# Tuning a minibinder against the toxin RelE

The binder covers a mostly helical surface of the addiction module toxin RelE from Lactobacillaceae, where a phenylalanine and two methionines lie among polar and charged side chains. The structures and the changes in binding described here all come from computation, not experiment.

Target sequence: MYKVEISKGYEFDYMMIESNLRVNNYSDDRINKLLNKIDYQIDLLAETPGMGIRLEKHTQIPNDFRFLVCEDYLQFYKVYEKEKTVRVLRLINGRTDYLSNLGLI

Starting binder, 91 residues: MKKEEEEEALEELLKQVKKEAKKVKKKMKKDKKGKSERDKRKIFRKAMRKFMKKVDRFVKRRFPKMSKKEKEKLALKYKIEIFDALQKIFQ

In silico complex, binder last:
Amino acid sequence: MYKVEISKGYEFDYMMIESNLRVNNYSDDRINKLLNKIDYQIDLLAETPGMGIRLEKHTQIPNDFRFLVCEDYLQFYKVYEKEKTVRVLRLINGRTDYLSNLGLI
Amino acid sequence: MKKEEEEEALEELLKQVKKEAKKVKKKMKKDKKGKSERDKRKIFRKAMRKFMKKVDRFVKRRFPKMSKKEKEKLALKYKIEIFDALQKIFQ
């Protein structure tokens, strides 16, 4: 099993998404259903760290990011095989300029 | 003048948040004892949600005539500052 580490940047992203949904009057039920799906995907990474899509495959930019798709949101992470660790780094709306947000362009 | 008002309001909000955060830190330490990393993250997120809601309410109350879009933009700016401050306190 891999250790799953959640970065401070991911925690901030997570809270901003939740906060924006509440400001835009989404119900608690709707918000909780989304966040539960997001959390469930992260839980799976301990057993299946390679389940995400390699970002390099979808760009022409060398990088080590992988991502999971959850509704409109992308969950970016990296796998450190030697340390048997997954680091979950960002949670970004896929309709935004996430390549710039990640510092790749 | 408008920027000065927004900066003064942020300092007021930070003062309130820092005072409350000391109490929340003690409660979180107690609640996290013996918990899994998953449960510790849930406890952290519950506390942070309280503060993010506080920012939204603060902006609405302090700047009632500001448009919805302007309030959202200002609230985001404040949430960045609040998050940074809270991380330092909760360390």

Each variant is made from the best design so far, called the parent, and compared with it. Replacements are always in the binder.

## M52D

What happens when Met52, which rests against target Met16 from the binder's second helix, becomes aspartate?

Predicted affinity is much higher, and this variant becomes the parent. Asp52 hydrogen-bonds to target Ser19 and the binder shifts, bringing its Phe44 against target Lys8 and Phe12 while its Arg38 loses a salt bridge to target Asp43. The new bond and the new seating probably both contribute.

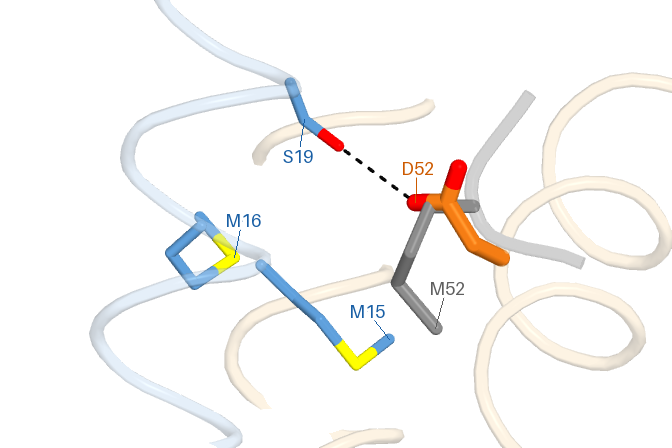
M52D near target Met15, Met16 and Ser19, with the old side chain gray, the new one orange and target residues blue. Here and below, any dashes link polar atoms that lie close in one sampled model; the discussion ignores those that don't recur across predictions.

## K53I

Lys53 has no lasting contact with the target in this parent, so what does isoleucine do there?

The replacement is expected to hurt and is dropped. Ile53 finds no partner either, so the contacts offer no explanation.

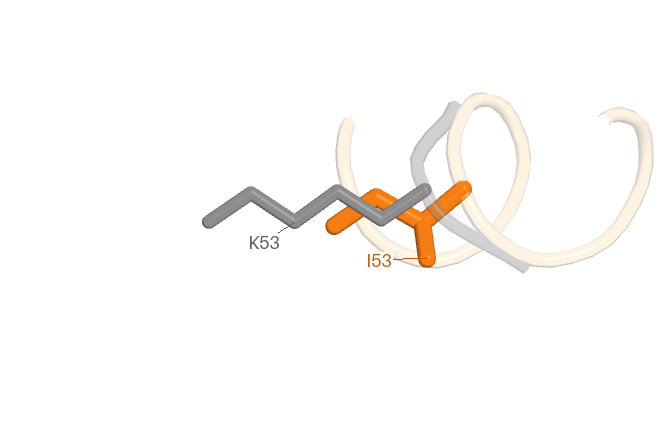
K53I, with no target residue near enough to draw.

## R49H + F83Y

Arg49 pairs with target Glu18 near target Arg22, and Phe83 covers target Phe12, Met15 and Met16. How do histidine and tyrosine compare?

The variant is a poorer predicted binder. Tyr83 keeps the same partners, but His49 only grazes target Met15 and Glu18. The missing salt bridge is a plausible cause, though the added hydroxyl may also matter.

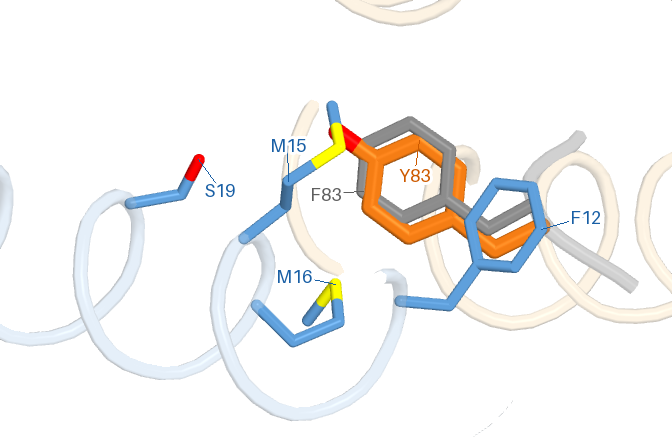
F83Y beside target Phe12, Met15, Met16 and Ser19.

## F44R + I80T

Phe44 lies against target Lys8, Glu11 and Phe12, while Ile80, on the third helix, just reaches target Met16. What if both become polar?

The result is a predicted gain, and both replacements are carried forward. Arg44 has no stable partner, but Thr80 sits against target Phe12. Binder Arg38 regains target Asp43, Arg41 meets target Glu11, and Arg45 hydrogen-bonds to target Tyr14, while some packing elsewhere is lost. Better placement of these arginines may explain the gain, which cannot be assigned to either replacement alone.

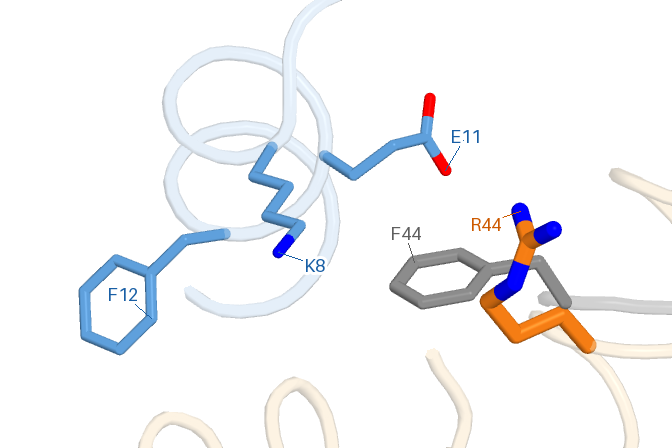
F44R with target Lys8, Glu11 and Phe12.

## R45Y + K79L + Q87W

Arg45 forms salt bridges with target Glu11 and Asp39, Lys79 hydrogen-bonds to target Ser19, and Gln87 bonds to the backbone of target Lys8. What follows from making all three more hydrophobic?

Predicted affinity is far lower, and the binder cannot be placed reliably. Removing so much polar pairing at once is the likely reason.

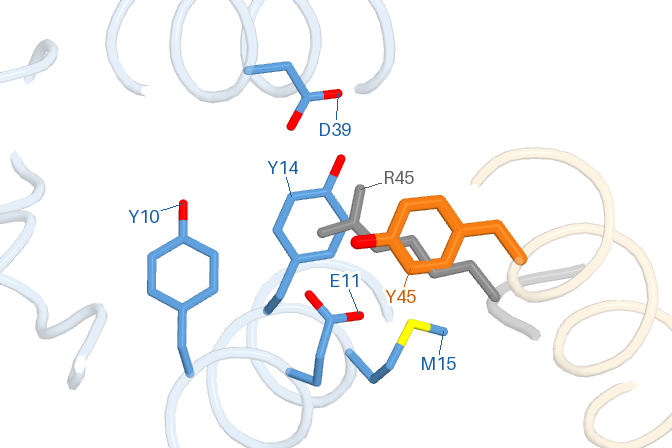
R45Y, overlaid on the parent's placement, with target Tyr10, Glu11, Tyr14, Met15 and Asp39.

## D56L

Asp56 brushes target Val23. How does leucine fare beside that nonpolar neighbor?

It is predicted to be harmful. Leu56 makes no lasting contact, and the parent's salt bridge between binder Asp52 and target Arg22 disappears, suggesting an indirect cost one helical turn away.

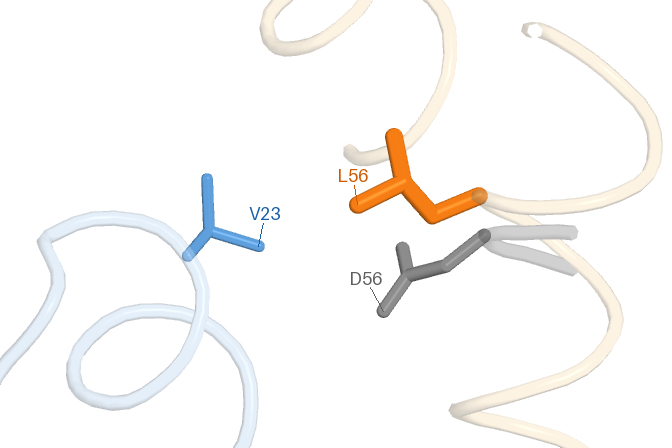
D56L next to target Val23.

## M48L + L76F

Met48 rests on target Met15, and Leu76 skims target Met16, Ser19 and Asn20. What comes of exchanging them for other hydrophobic residues?

The pair brings a predicted loss. Leu48 still meets target Met15 and Phe76 settles on Met16, but binder Arg41 leaves target Glu11 and binder Gln87 loses its backbone hydrogen bond. The altered shapes may disturb the fit farther along the helices.

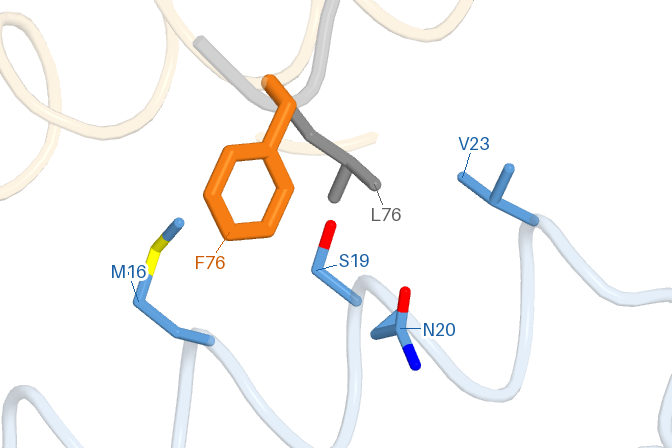
L76F among target Met16, Ser19, Asn20 and Val23.

## P64A + D84F

Pro64 sits in a loop without a target partner, and Asp84 lightly touches target Phe12. What do alanine and phenylalanine do in their places?

They make a much poorer predicted binder, with no trustworthy arrangement on the target. This variant alone cannot separate the loop change from the added ring.

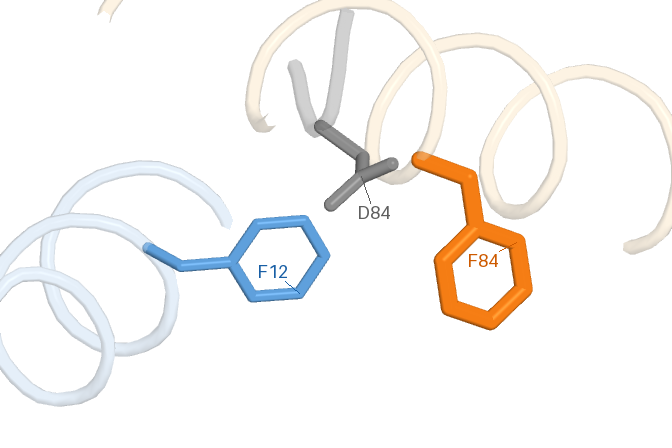
D84F near target Phe12, overlaid on the parent's placement.

## D84F

And if Asp84, at the edge of target Phe12, becomes phenylalanine by itself?

The predicted loss is again large, so this replacement suffices to harm this parent. Phe84 gains no steady partner. Despite new contacts elsewhere, binder Arg41 loses target Glu11, and binder Arg45 loses its bond to target Tyr14 and its contact with Met15. The ring appears to unsettle the interface in this setting.

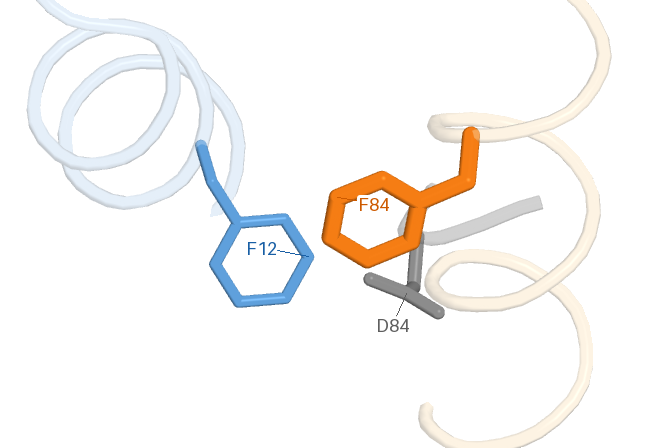
D84F alone, with target Phe12.

## R38L + R49A + F83W

Arg38 and Arg49 pair with target Asp43 and Glu18, and Phe83 covers target Phe12, Met15 and Met16. What if both charges go and the ring grows?

This is expected to hurt greatly, and no dependable complex emerges. Neither leucine nor alanine can form a salt bridge, and tryptophan may crowd the hydrophobic patch, but their shares are unknown.

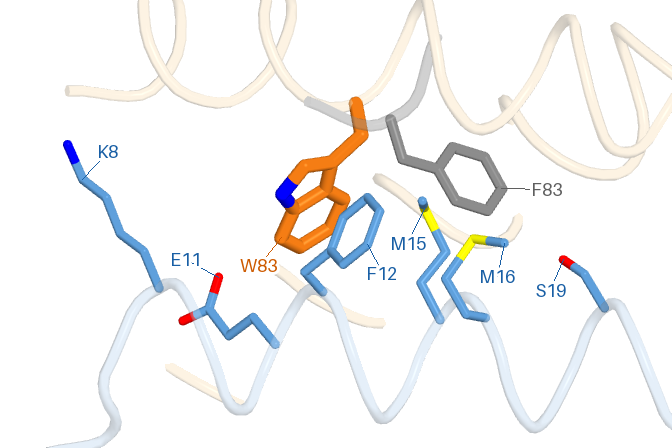
F83W with target Lys8, Glu11, Phe12, Met15, Met16 and Ser19.

## R38T + R41K + T80Y

Arg38 pairs with target Asp43, Arg41 lies along target Ile6 and Glu11, and Thr80 meets target Phe12. How do threonine, lysine and tyrosine serve instead?

Predicted affinity is much lower. Thr38 loses the salt bridge, Lys41 hardly reaches the old partners, and Tyr80 stays against target Phe12. A looser hold by the second helix may be responsible, as may the bulk of tyrosine.

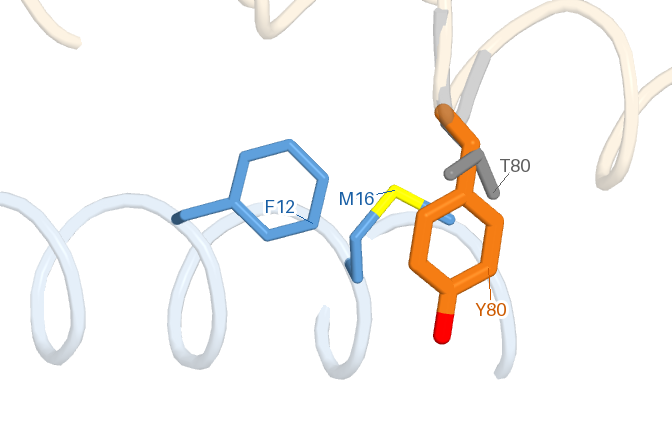
T80Y beside target Phe12 and Met16.

## K79I + F83Y

Lys79 lies across target Met16 and bonds to Ser19, while binder Phe83 covers the adjoining hydrophobic patch. What is the effect of isoleucine and tyrosine here?

It is a large predicted loss, and the binder's position becomes uncertain. Isoleucine cannot supply lysine's hydrogen bond, and a hydroxyl may suit the patch poorly. Both variants containing F83Y have lost ground, though neither isolates it.

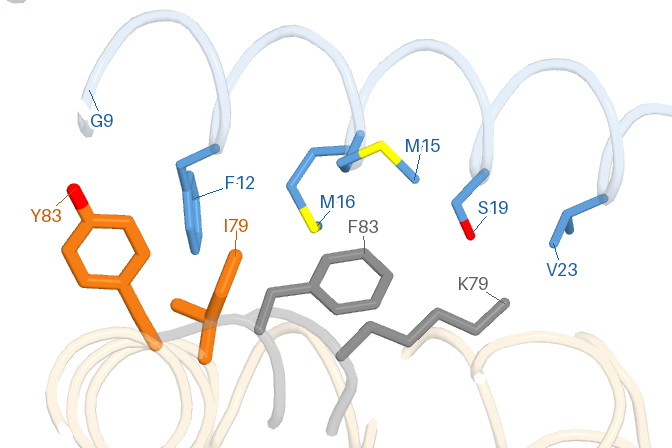
K79I and F83Y, overlaid on the parent's placement, with target residues including Phe12, Met15, Met16 and Ser19.

## D56I + T80L

Asp56 grazes target Val23 and Thr80 touches target Phe12. What happens when each is made nonpolar like its partner?

The combination is predicted to be very harmful, leaving no reliable model of the complex. Without contacts to inspect, the cause stays open.

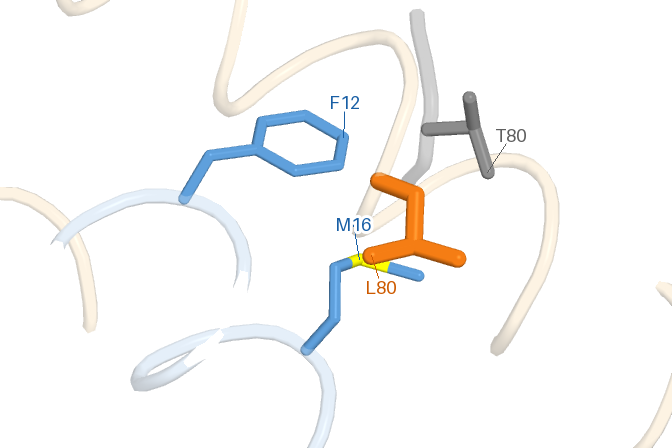
T80L near target Phe12 and Met16, overlaid on the parent's placement.

## E5D + R38K + K53R

Arg38 pairs with target Asp43, whereas binder Glu5 and Lys53 have no regular partners. What do three charge-preserving replacements change?

They give a better predicted binder, which becomes the parent. Lys38 keeps the salt bridge, Asp5 on the first helix stays out of contact, and Arg53 approaches the similarly charged target Arg22. These contacts do not account for the improvement.

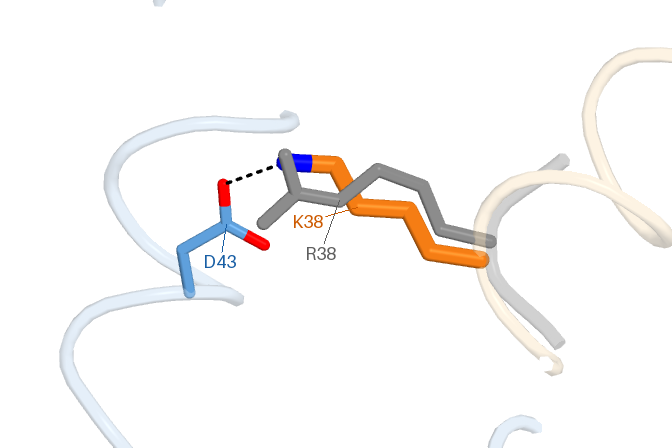
R38K with target Asp43.

## M48L

What does leucine alone do in place of Met48, which sits against target Met15?

Predicted affinity is far lower. Leu48 still touches Met15, binder Lys38 adds packing against target Asp43, and binder Gln91 stops resting against target Lys8. Such modest changes explain little, but flexible methionine may fit here in a way that branched leucine cannot.

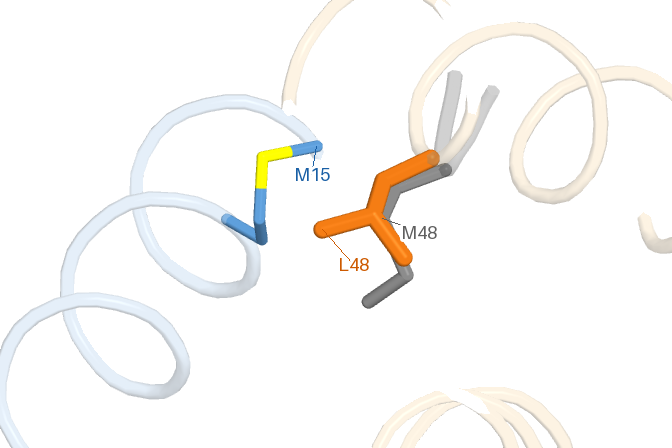
M48L against target Met15.

## A21G + M48L + R53I

Ala21 has no target partner, Met48 meets target Met15, and Arg53 lies near target Arg22. How does replacing all three turn out?

The variant is a far poorer predicted binder. Leu48 keeps its partner, Gly21 and Ile53 have none, and binder Arg41 loses target Glu11. M48L could explain the result by itself, although glycine may also weaken the first helix.

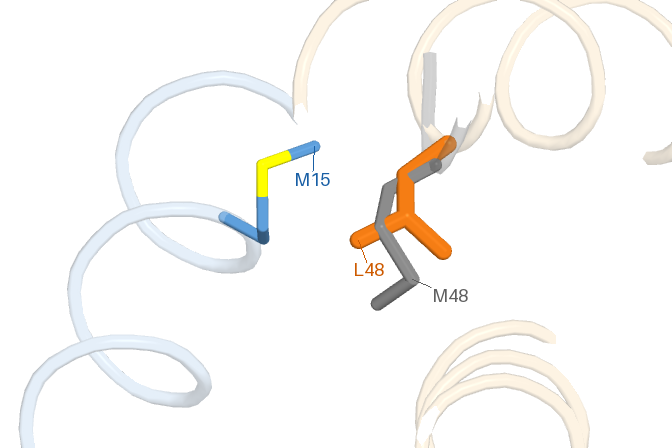
M48L in the triple variant, with target Met15.

## R41E + R45Y + R49Y

Arg41, Arg45 and Arg49 together reach target Glu11, Glu18 and Asp39. What if one reverses its charge and the others become aromatic?

A large predicted loss follows. The binder sits differently, with Glu41 against target Arg95, Tyr45 against target Leu21, Tyr26 and Arg30, and Tyr49 against target Arg30 and Glu71. The move suggests that the arginines help hold the binder at its original site.

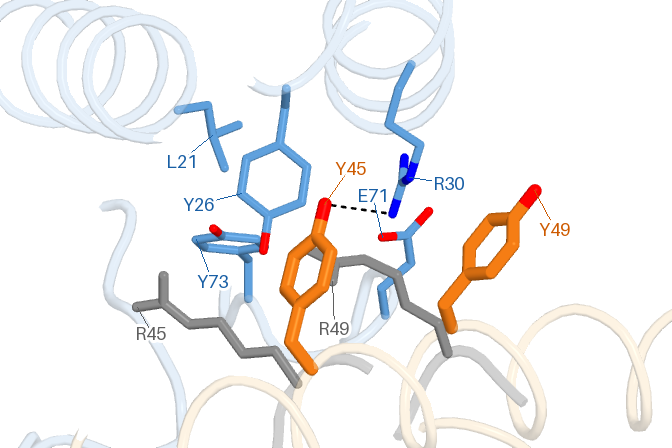
R45Y and R49Y, with the parent overlaid on the new placement, near target Leu21, Tyr26, Arg30, Glu71 and Tyr73.

## L76F

Leu76 now lies against target Ser19, Asn20 and Val23. How does phenylalanine do on its own?

It is predicted to be harmless but no better, so the parent stays. Phe76 leans on target Met16 instead, apparently trading one contact surface for a comparable one.

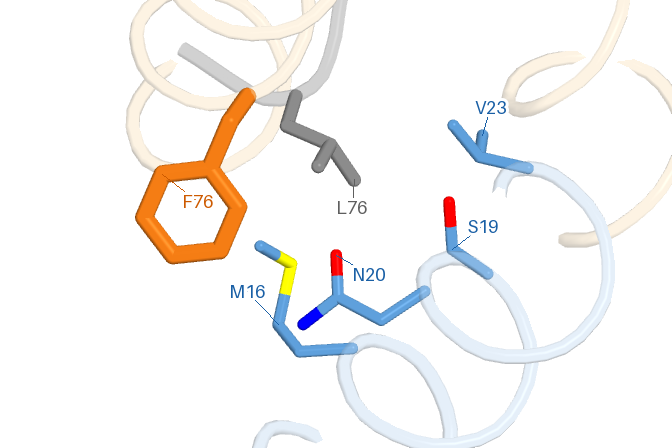
L76F alone, with target Met16, Ser19, Asn20 and Val23.

## K27Y + D52F + D84F

Lys27 has no target partner, Asp52 bonds to target Ser19 and Arg22, and Asp84 skims target Phe12. What do three aromatic rings bring?

Predicted affinity is about unchanged, and the parent is kept. Tyr27 stays out of contact, Phe52 rests on target Met15 and Met16, and Phe84 meets target Phe12, while binder Phe83 loses both methionines. New hydrophobic packing may offset the lost polar bonds. The cost of D84F seems to depend on its surroundings.

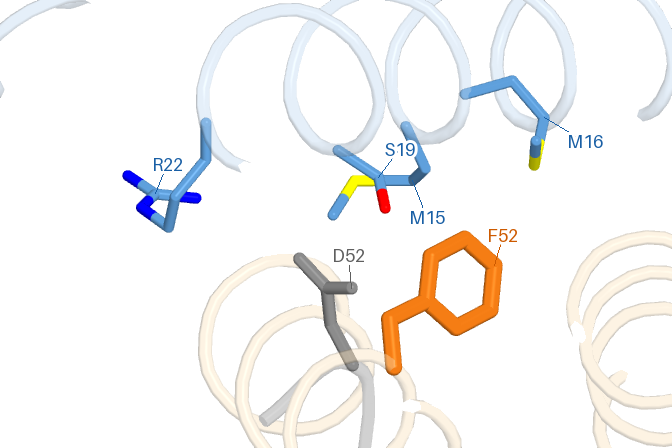
D52F among target Met15, Met16, Ser19 and Arg22.

## E5D + R38K + F44R + M52D + K53R + I80T

The best design overall carries these six replacements and is a much better predicted binder than the start, with a confidently modelled interface.

Final sequence: MKKEDEEEALEELLKQVKKEAKKVKKKMKKDKKGKSEKDKRKIRRKAMRKFDRKVDRFVKRRFPKMSKKEKEKLALKYKTEIFDALQKIFQ

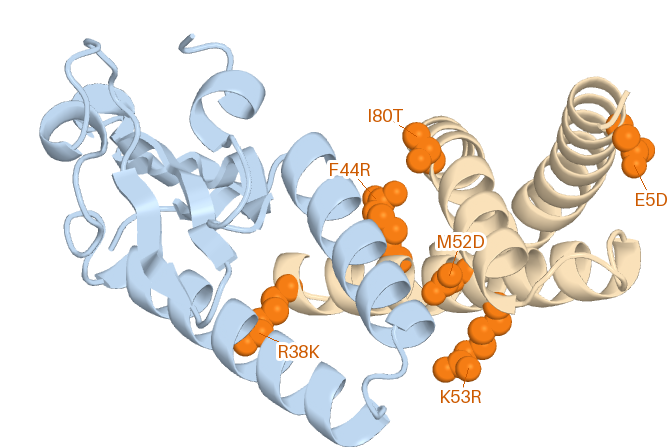
The final complex, with the target pale blue, the binder pale orange and side chains that differ from the start as orange spheres.

What, then, does this target want from a binder?

The predictions favor long, positive side chains along the second helix: Lys38 for target Asp43, Arg41 for target Ile6 and Glu11, Arg45 for target Glu11, Tyr14 and Asp39, and Arg49 for target Glu18. Over the target's patch of Phe12, Met15 and Met16, they favor methionine at binder position 48 and, on evidence from combined replacements, phenylalanine at 83 and a small threonine at 80. Binder Asp52 and Lys79 supply hydrogen bonds to target Ser19. Aspartate is strongly preferred to methionine at 52, although phenylalanine is tolerated in one combination, and position 76 accepts leucine or phenylalanine.

The predictions argue against stripping the positive row, putting leucine at 48, or adding phenylalanine at 84 alone. They also disfavor the hydrophobic replacements tried at 53 and 56, even though these positions have little contact with the target.